# Substitutions in a minibinder against HpaR

The target is HpaR, the homoprotocatechuate degradation operon regulator from Rhodobacterales.

Target sequence: MDDLITTEPRPLPVLPTSRSLPIVLLRAREQVMGPIRAMLTDVGITEQQWRVLRVLDEFGPSDPTRIADTASLLLPSLTRILQKLEAKRLIARSIDPCDRRRQIVQITTLGKQLIAENRETSVQLMCTIEDRLGREKYDMLLELLTELSDIDMAGKS

Starting binder sequence: SEQEARKLIEDTKDFNAEMLDNIKNALALYNSFPDDPEGQRQIAAIMRGRVREAIAYTQKIIKKLQ

Structure prediction before any mutation:
């Protein structure tokens, strides 16, 4: 009990934080993403902007719904990100000639150059994690996180 | 230049907006563990670290605008 004025009975935690999946995921994410954010500060783009560029570079031209899903972003957040990236000339948007209600987004040559210029730093950060864990654990971690992401948590919105 | 200053201000706005979103998500997680003070302490430490990052970045930008 950290609060001396509390008179209500409160159950003690029965799980240590090392067994709380949300807390473990938060801590692990910060270990991975902290160094990436430091790199991105010098580039002048945000983590979410970088993530969208990476999706477009890897998967090619895509509509916003597909980008949001692949990048794990809400559509309102993606709309703002696309506006900023377009203003920086890192992406271009066009209308799908087969469906005028659909936009197609693609990375520009300038956007690809930005990714290429920072590739070594990005690769070194991931290689450091792989070296510390070992190849087998690293591959298993990626597999398990992918499986976790695919679990349908019915009854939760 | 004026264009460079505007770009730096917009970049800082974008960075801080994402930091705010991250803090909101972390606060929701913090509030999910009212009876786990160790878990709340670890979440608070992460939030404090993110705030420090935002302050350091903003200070760097202020120096560039001078």
């Amino acid at each position: 009990m950290d609060d001396l004025i509390t008179t209500e009975p409160r159950p003690l935690p029965v799980l240590p934080t090392s067994r709380s999946l949300p807390i473990v995921l938060l801590r692990a994410r910060e270990q991975v993403m902290g160094p990436i954010r430091a790199m991105l500060t010098d580039v002048g783009i945000t983590e979410q902007q970088w993530r969208v560029l990476r999706v477009l570079d890897e998967f090619g031209p895509s509509d916003p719904t597909r980008i949001a899903d692949t990048a794990s972003l809400l559509l309102p957040s993606l709309t703002r990100i696309l506006q900023k990236l377009e203003a920086k000339r890192l992406i271009a948007r066009s209308i799908d000639p087969c469906d005028r209600r659909r936009q197609i987004v693609q990375i520009t040559t300038l956007g690809k150059q930005l990714i290429a210029e920072n590739r070594e730093t990005s690769v070194q950060l991931m290689c450091t994690i792989e070296d510390r864990l070992g190849r087998e654990k690293y591959d298993m971690l990626l597999e398990l996180l992918t499986e976790l992401s695919d679990i349908d948590m019915a009854g939760k919105s | 230049s004026e264009q460079e200053a505007r770009k730096l201000i917009e970049d800082t706005k974008d960075f801080n907006a994402e930091m705010l979103d991250n803090i909101k998500n972390a606060l929701a997680l913090y509030n999910s563990f009212p009876d786990d003070p160790e878990g709340q302490r670890q979440i608070a430490a992460i939030m404090r670290g993110r705030v420090r990052e935002a302050i350091a970045y903003t200070q760097k930008i202020i120096k560039k605008l001078q």

All structures and binding outcomes here are computed predictions, and none is measured in an experiment.

## F15Y

Problem: F15, in the binder's first helix, only grazes target T41 and T46. Would F15Y be a predicted gain or loss for binding?

Solution: Neither one. Y15 rests against target T41, but the closer contact appears to add little. The starting sequence remains the working design.

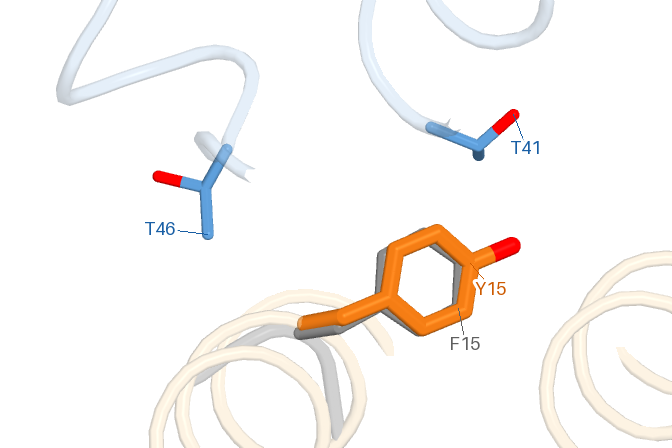
F15Y beside target T41 and T46, with the old side chain gray, the new one orange and target residues blue. Only one of the repeated predictions is pictured each time, with dashes for its possible hydrogen bonds; some don't hold up in repeat predictions, and the text doesn't count them.

## D14G

Problem: Binder D14, in helix 1, lies against target K84 and forms a salt bridge with it. Rate D14G for predicted binding: helps, hurts, or neutral?

Solution: It hurts badly, and the mutant has no reliable placement on the target. Glycine removes the charge pairing and may also loosen the helix. D14 stays.

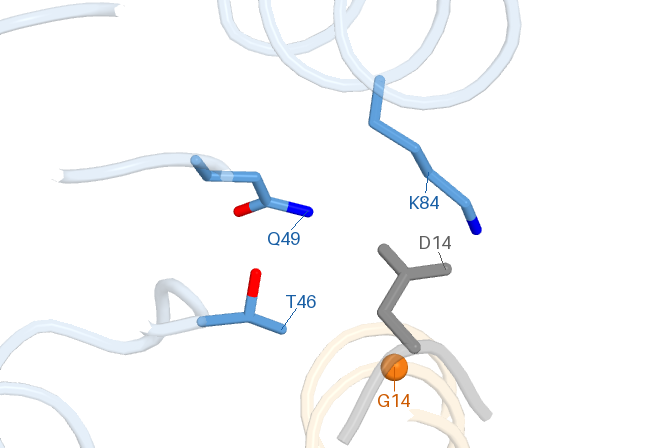
D14G with target T46, Q49 and K84.

## D36G

Problem: D36, in the loop between the binder's helices, brushes target T17 and I23. True or false: D36G strengthens predicted binding.

Solution: False; it gets far weaker, and the binding pose is uncertain. Such light contacts do not explain the loss, though glycine may make the loop too flexible. D36 stays.

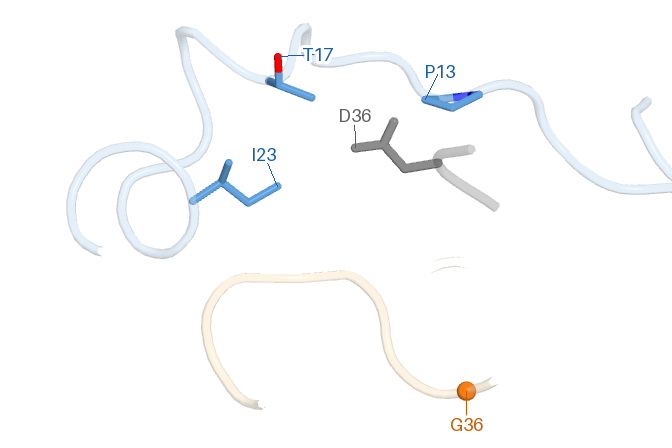
D36G laid onto the working design's pose, with target P13, T17 and I23.

## G39I

Problem: Binder G39, in helix 2, just reaches target T17 and I23. Does G39I hurt predicted binding?

Solution: Yes, it hurts, and no dependable complex emerges. A branched side chain probably lacks room where the helix approaches the target, so G39 is retained.

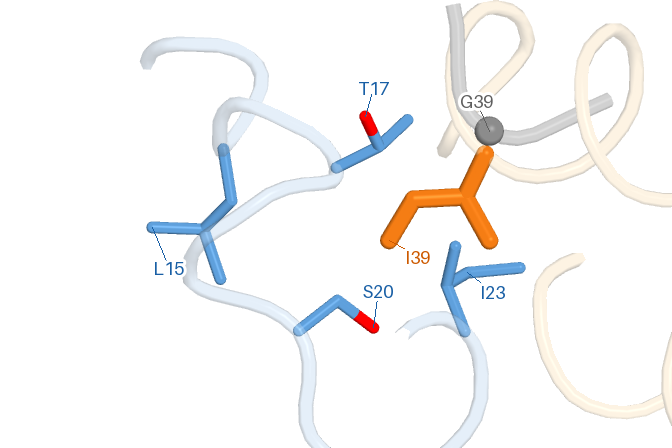
G39I with target L15, T17, S20 and I23.

## N22E + F33N + R50Q

Problem: Binder N22 in helix 1 has no lasting target contact, while loop residue F33 leans on target I23. R50 in helix 2 pairs with target E30 but lies against R37 and near R29, both positive. Would N22E + F33N + R50Q be a predicted gain or loss?

Solution: A large loss, with no trustworthy pose, and the mutant is dropped. Losing the ring or the salt bridge could matter, but the substitutions cannot be judged separately.

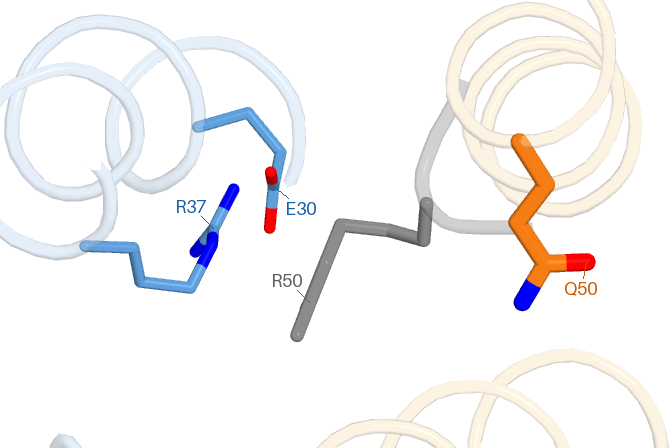
R50Q laid onto the working design's pose, with target E30 and R37.

## I43Y

Problem: Binder I43, in helix 2, nestles against the target's hydrophobic I23 and L26. Rate I43Y: helps, hurts, or neutral?

Solution: It hurts predicted binding severely and leaves the pose unresolved. Tyrosine is probably too bulky for this patch. I43 stays.

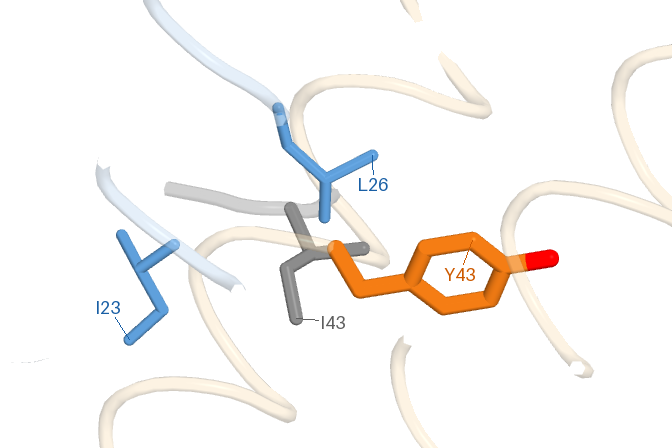
I43Y with target I23 and L26.

## F15Y + D21E + F33H

Problem: In binder helix 1, F15 grazes target T41 and T46, and D21 has no steady partner. Loop residue F33 contacts target I23. True or false: F15Y + D21E + F33H strengthens binding.

Solution: True, predicted binding improves, and this becomes the working design. Y15 rests on target T41, E21 brushes target Q48, and H33 keeps the I23 contact while hydrogen bonding to target S20. Binder L29 now reaches I23 too. Histidine's polar ring plausibly suits a site with a hydroxyl beside a hydrophobic side chain. Still, F15Y alone is neutral and the other two are not tried singly, so the credit belongs to the combination.

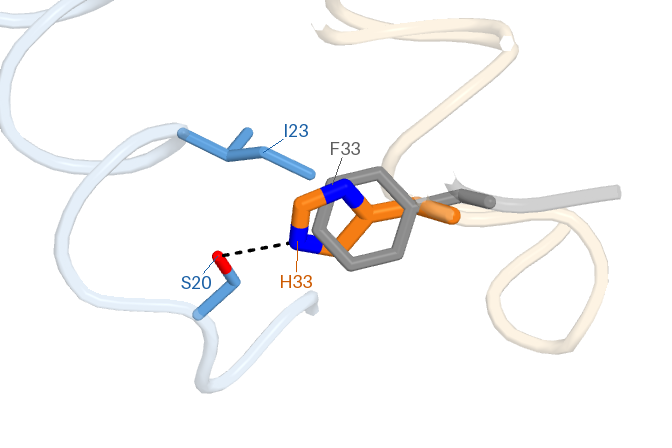
F33H with target S20 and I23.

## E18N + H33L + D36T

Problem: Binder E18, in helix 1, touches target T46 and Q48, hydrogen bonding to T46 and the Q48 backbone. In the loop, H33 engages target S20 and I23, and D36 skims I23. Does E18N + H33L + D36T hurt binding?

Solution: Yes, predicted binding falls sharply, and the mutant cannot be placed with confidence. Asparagine may be too short to replace glutamate, and leucine's side chain cannot hydrogen bond, but each substitution's share is unknown. None is kept.

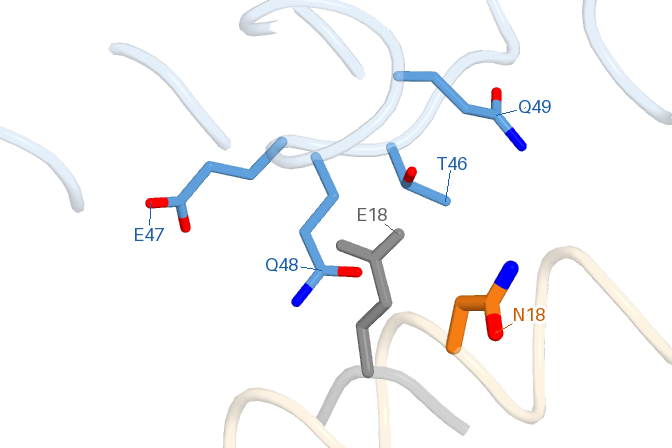
E18N laid onto the working design's pose, with target T46, E47, Q48 and Q49.

## E38S

Problem: Binder E38, early in helix 2, sits against target T17. Would E38S be a predicted gain or loss?

Solution: Neither one. S38 scarcely reaches T17, and binder E18 loses its packing against target Q48, suggesting that neither contact is essential. The working design keeps E38.

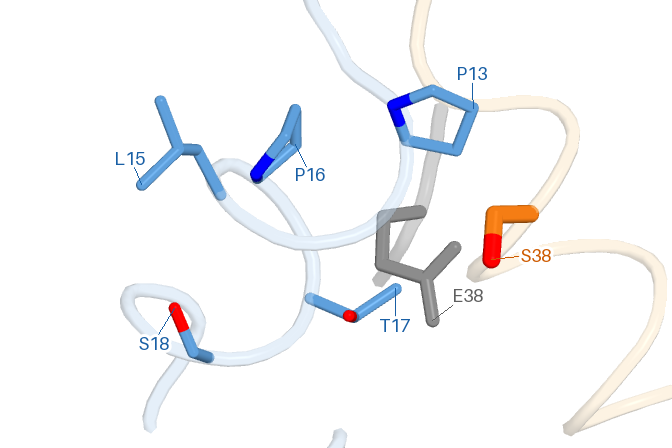
E38S with target P13, L15, P16, T17 and S18.

## I43F

Problem: Binder I43 meets target I23 and L26 from helix 2. Rate I43F: helps, hurts, or neutral?

Solution: It hurts predicted binding greatly and is discarded. F43 holds no steady contact, binder I46 loses target L26, and binder E38 loses target T17. New loop contacts, H33 against target S20 and hydrogen bonds from D36 to T17, do not compensate. Since phenylalanine and tyrosine both fare poorly, the ring's bulk is a likelier problem than tyrosine's hydroxyl.

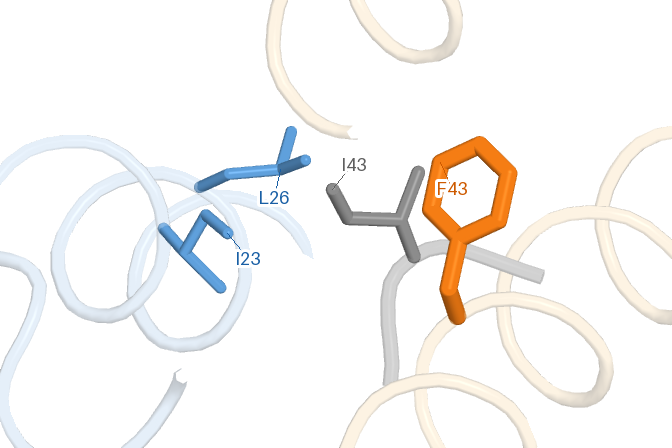
I43F with target I23 and L26.

## D14N

Problem: Binder D14 forms a salt bridge from helix 1 to target K84. True or false: D14N strengthens binding.

Solution: False; predicted binding gets much weaker, with no reliable pose. Asparagine is close to aspartate in size yet suffers like glycine, which points to the negative charge as the important feature. D14 stays.

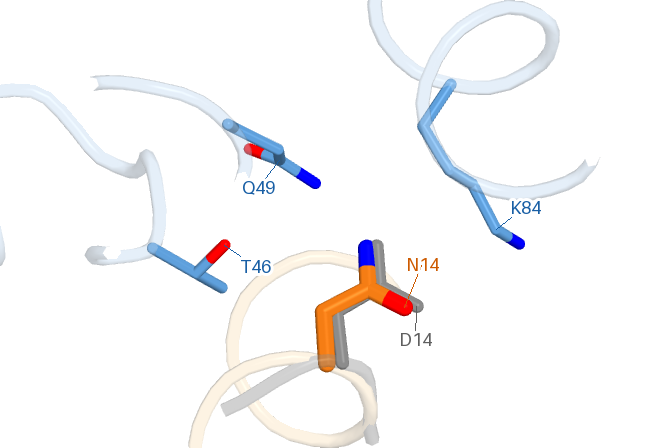
D14N with target T46, Q49 and K84.

## L29T + R50E + K60E

Problem: Binder L29 in helix 1 covers target P22, I23 and L26. In helix 2, R50 lies against target E30 and R37, and K60 lightly touches target D42. Does L29T + R50E + K60E hurt predicted binding?

Solution: Yes, heavily, and the complex is uncertain. Threonine offers less hydrophobic surface, and the glutamates could repel target E30 and D42. Any of these may contribute, and all three substitutions are dropped.

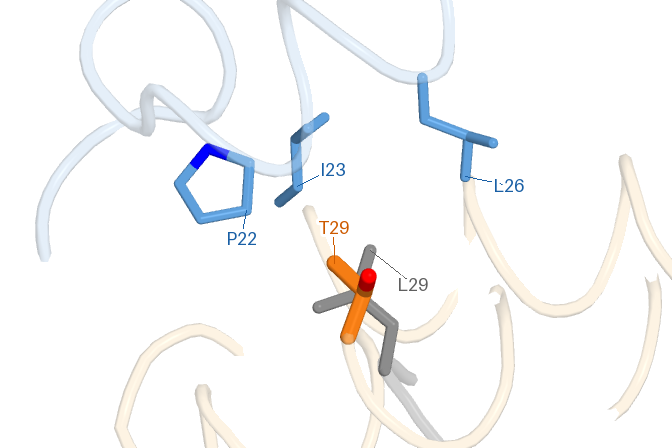
L29T with target P22, I23 and L26.

## E53Y

Problem: Binder E53, in helix 2, makes a salt bridge with target R37. Would E53Y be a predicted gain or loss?

Solution: A large loss. Y53 hydrogen bonds to target T41, but the salt bridge disappears, and binder E18 loses its hydrogen bond to target T46 and its packing against Q48. One new bond apparently cannot repay those losses. E53 stays.

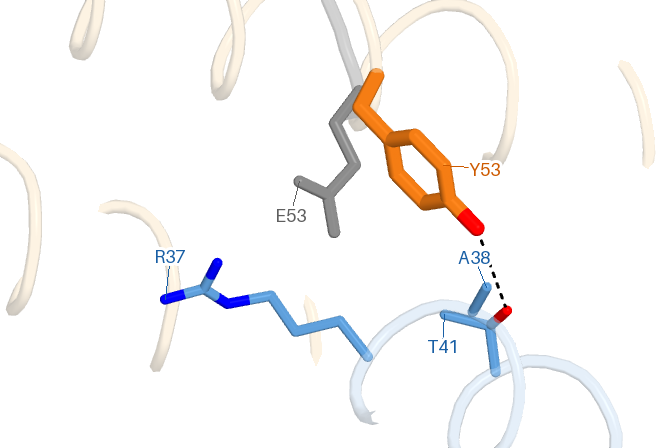
E53Y with target R37, A38 and T41.

## D11N

Problem: Binder D11, in helix 1, forms a salt bridge with target K88. Rate D11N: helps, hurts, or neutral?

Solution: It helps predicted binding and joins the working design. N11 hydrogen bonds to K88 and settles against target G44, bonding to its backbone. Binder K7 also no longer sits near the like-charged K88. Unlike a carboxylate, an amide can both donate and accept hydrogen bonds, which may suit this spot better.

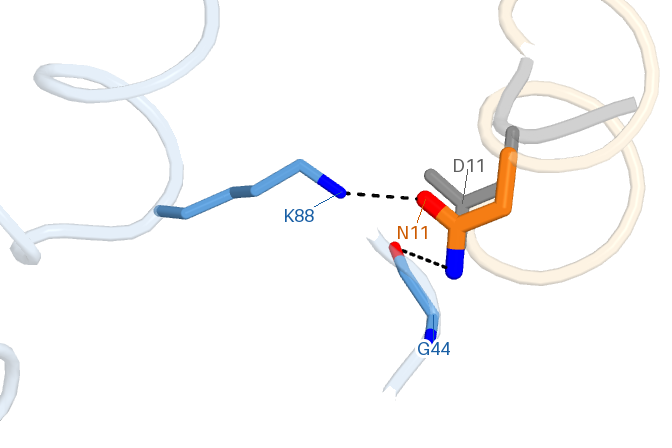
D11N with target G44 and K88.

## D14Q + Q42P + I43L

Problem: Binder D14 in helix 1 pairs with target K84 and now hydrogen bonds to target Q49. In helix 2, Q42 contacts target T17 and R27, and I43 contacts target I23 and L26. True or false: D14Q + Q42P + I43L strengthens binding.

Solution: False; predicted binding is far weaker, without a convincing pose. The charge at position 14 is again missing, proline may disrupt helix 2, and leucine may fit differently. These effects cannot be separated, and the working design is unchanged.

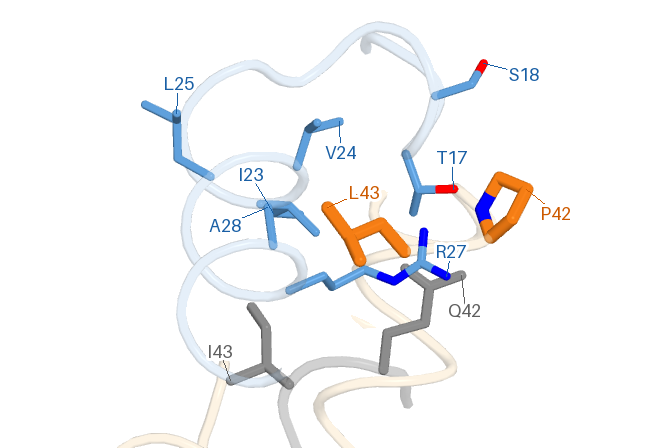
Q42P + I43L laid onto the working design's pose, with target T17, S18, I23, V24, L25, R27 and A28.

## R50Y

Problem: Binder R50, in helix 2, forms a salt bridge with target E30 but crowds the target's positive R29 and R37. Does R50Y hurt predicted binding?

Solution: No, it helps, and it is carried forward. Y50 lies against E30 and hydrogen bonds to it, while binder M19 gains contact with target R37. Tyrosine probably relieves repulsion while still engaging E30. That seems to outweigh the costs: binder E53 now sits near the like-charged E30, and binder D14, E38 and I46 lose contacts with target Q49, T17 and E30, respectively.

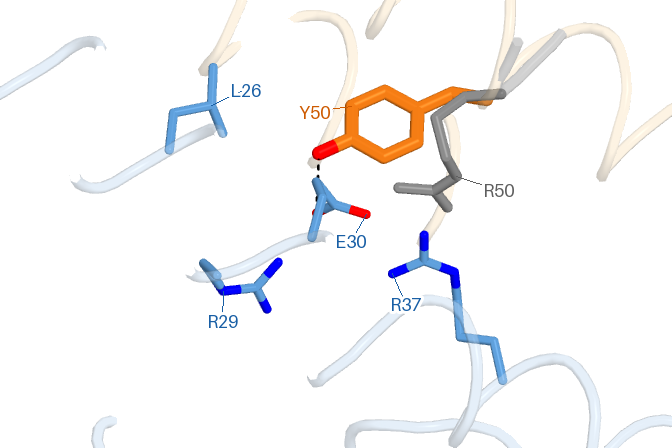
R50Y with target L26, R29, E30 and R37.

## The final design and what HpaR wants

The best design carries D11N + F15Y + D21E + F33H + R50Y. It is predicted to bind far better than the start, with a confidently modelled interface.

Final binder sequence: SEQEARKLIENTKDYNAEMLENIKNALALYNSHPDDPEGQRQIAAIMRGYVREAIAYTQKIIKKLQ

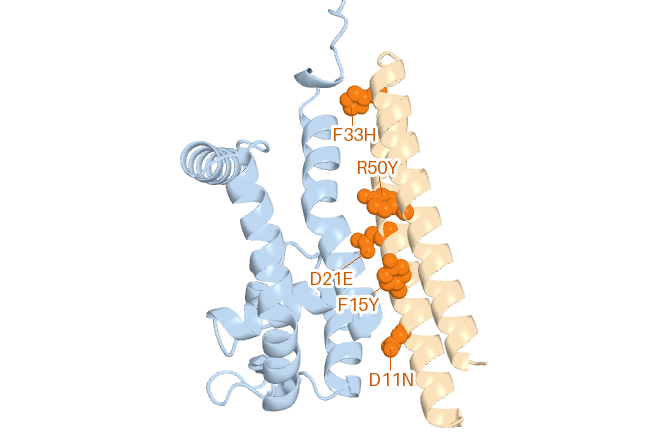
The final complex, with the target pale blue, the binder pale orange and side chains that differ from the start as orange spheres.

Along binder helix 1, the predictions favor polar contacts: aspartate at 14 facing target K84, and neutral asparagine at 11 facing target K88. Binder E10 also pairs with K84, E18 bonds to target T46 and Q48, and E21 bonds to Q48, though these three are not tested singly.

Around the target's hydrophobic I23 and L26, the favored design uses aliphatic L29, I43 and I46, with H33 reaching target S20 at the edge. Further along helix 2, the predictions favor tyrosine over arginine at 50, opposite target E30 and its neighboring arginines, and glutamate at 53 for target R37. Binder K60 adds a salt bridge to target D42.

The predictions argue against removing the binder's charge at 14 or 53, placing an aromatic ring at 43, adding bulk at G39, or swapping loop residue D36 for glycine.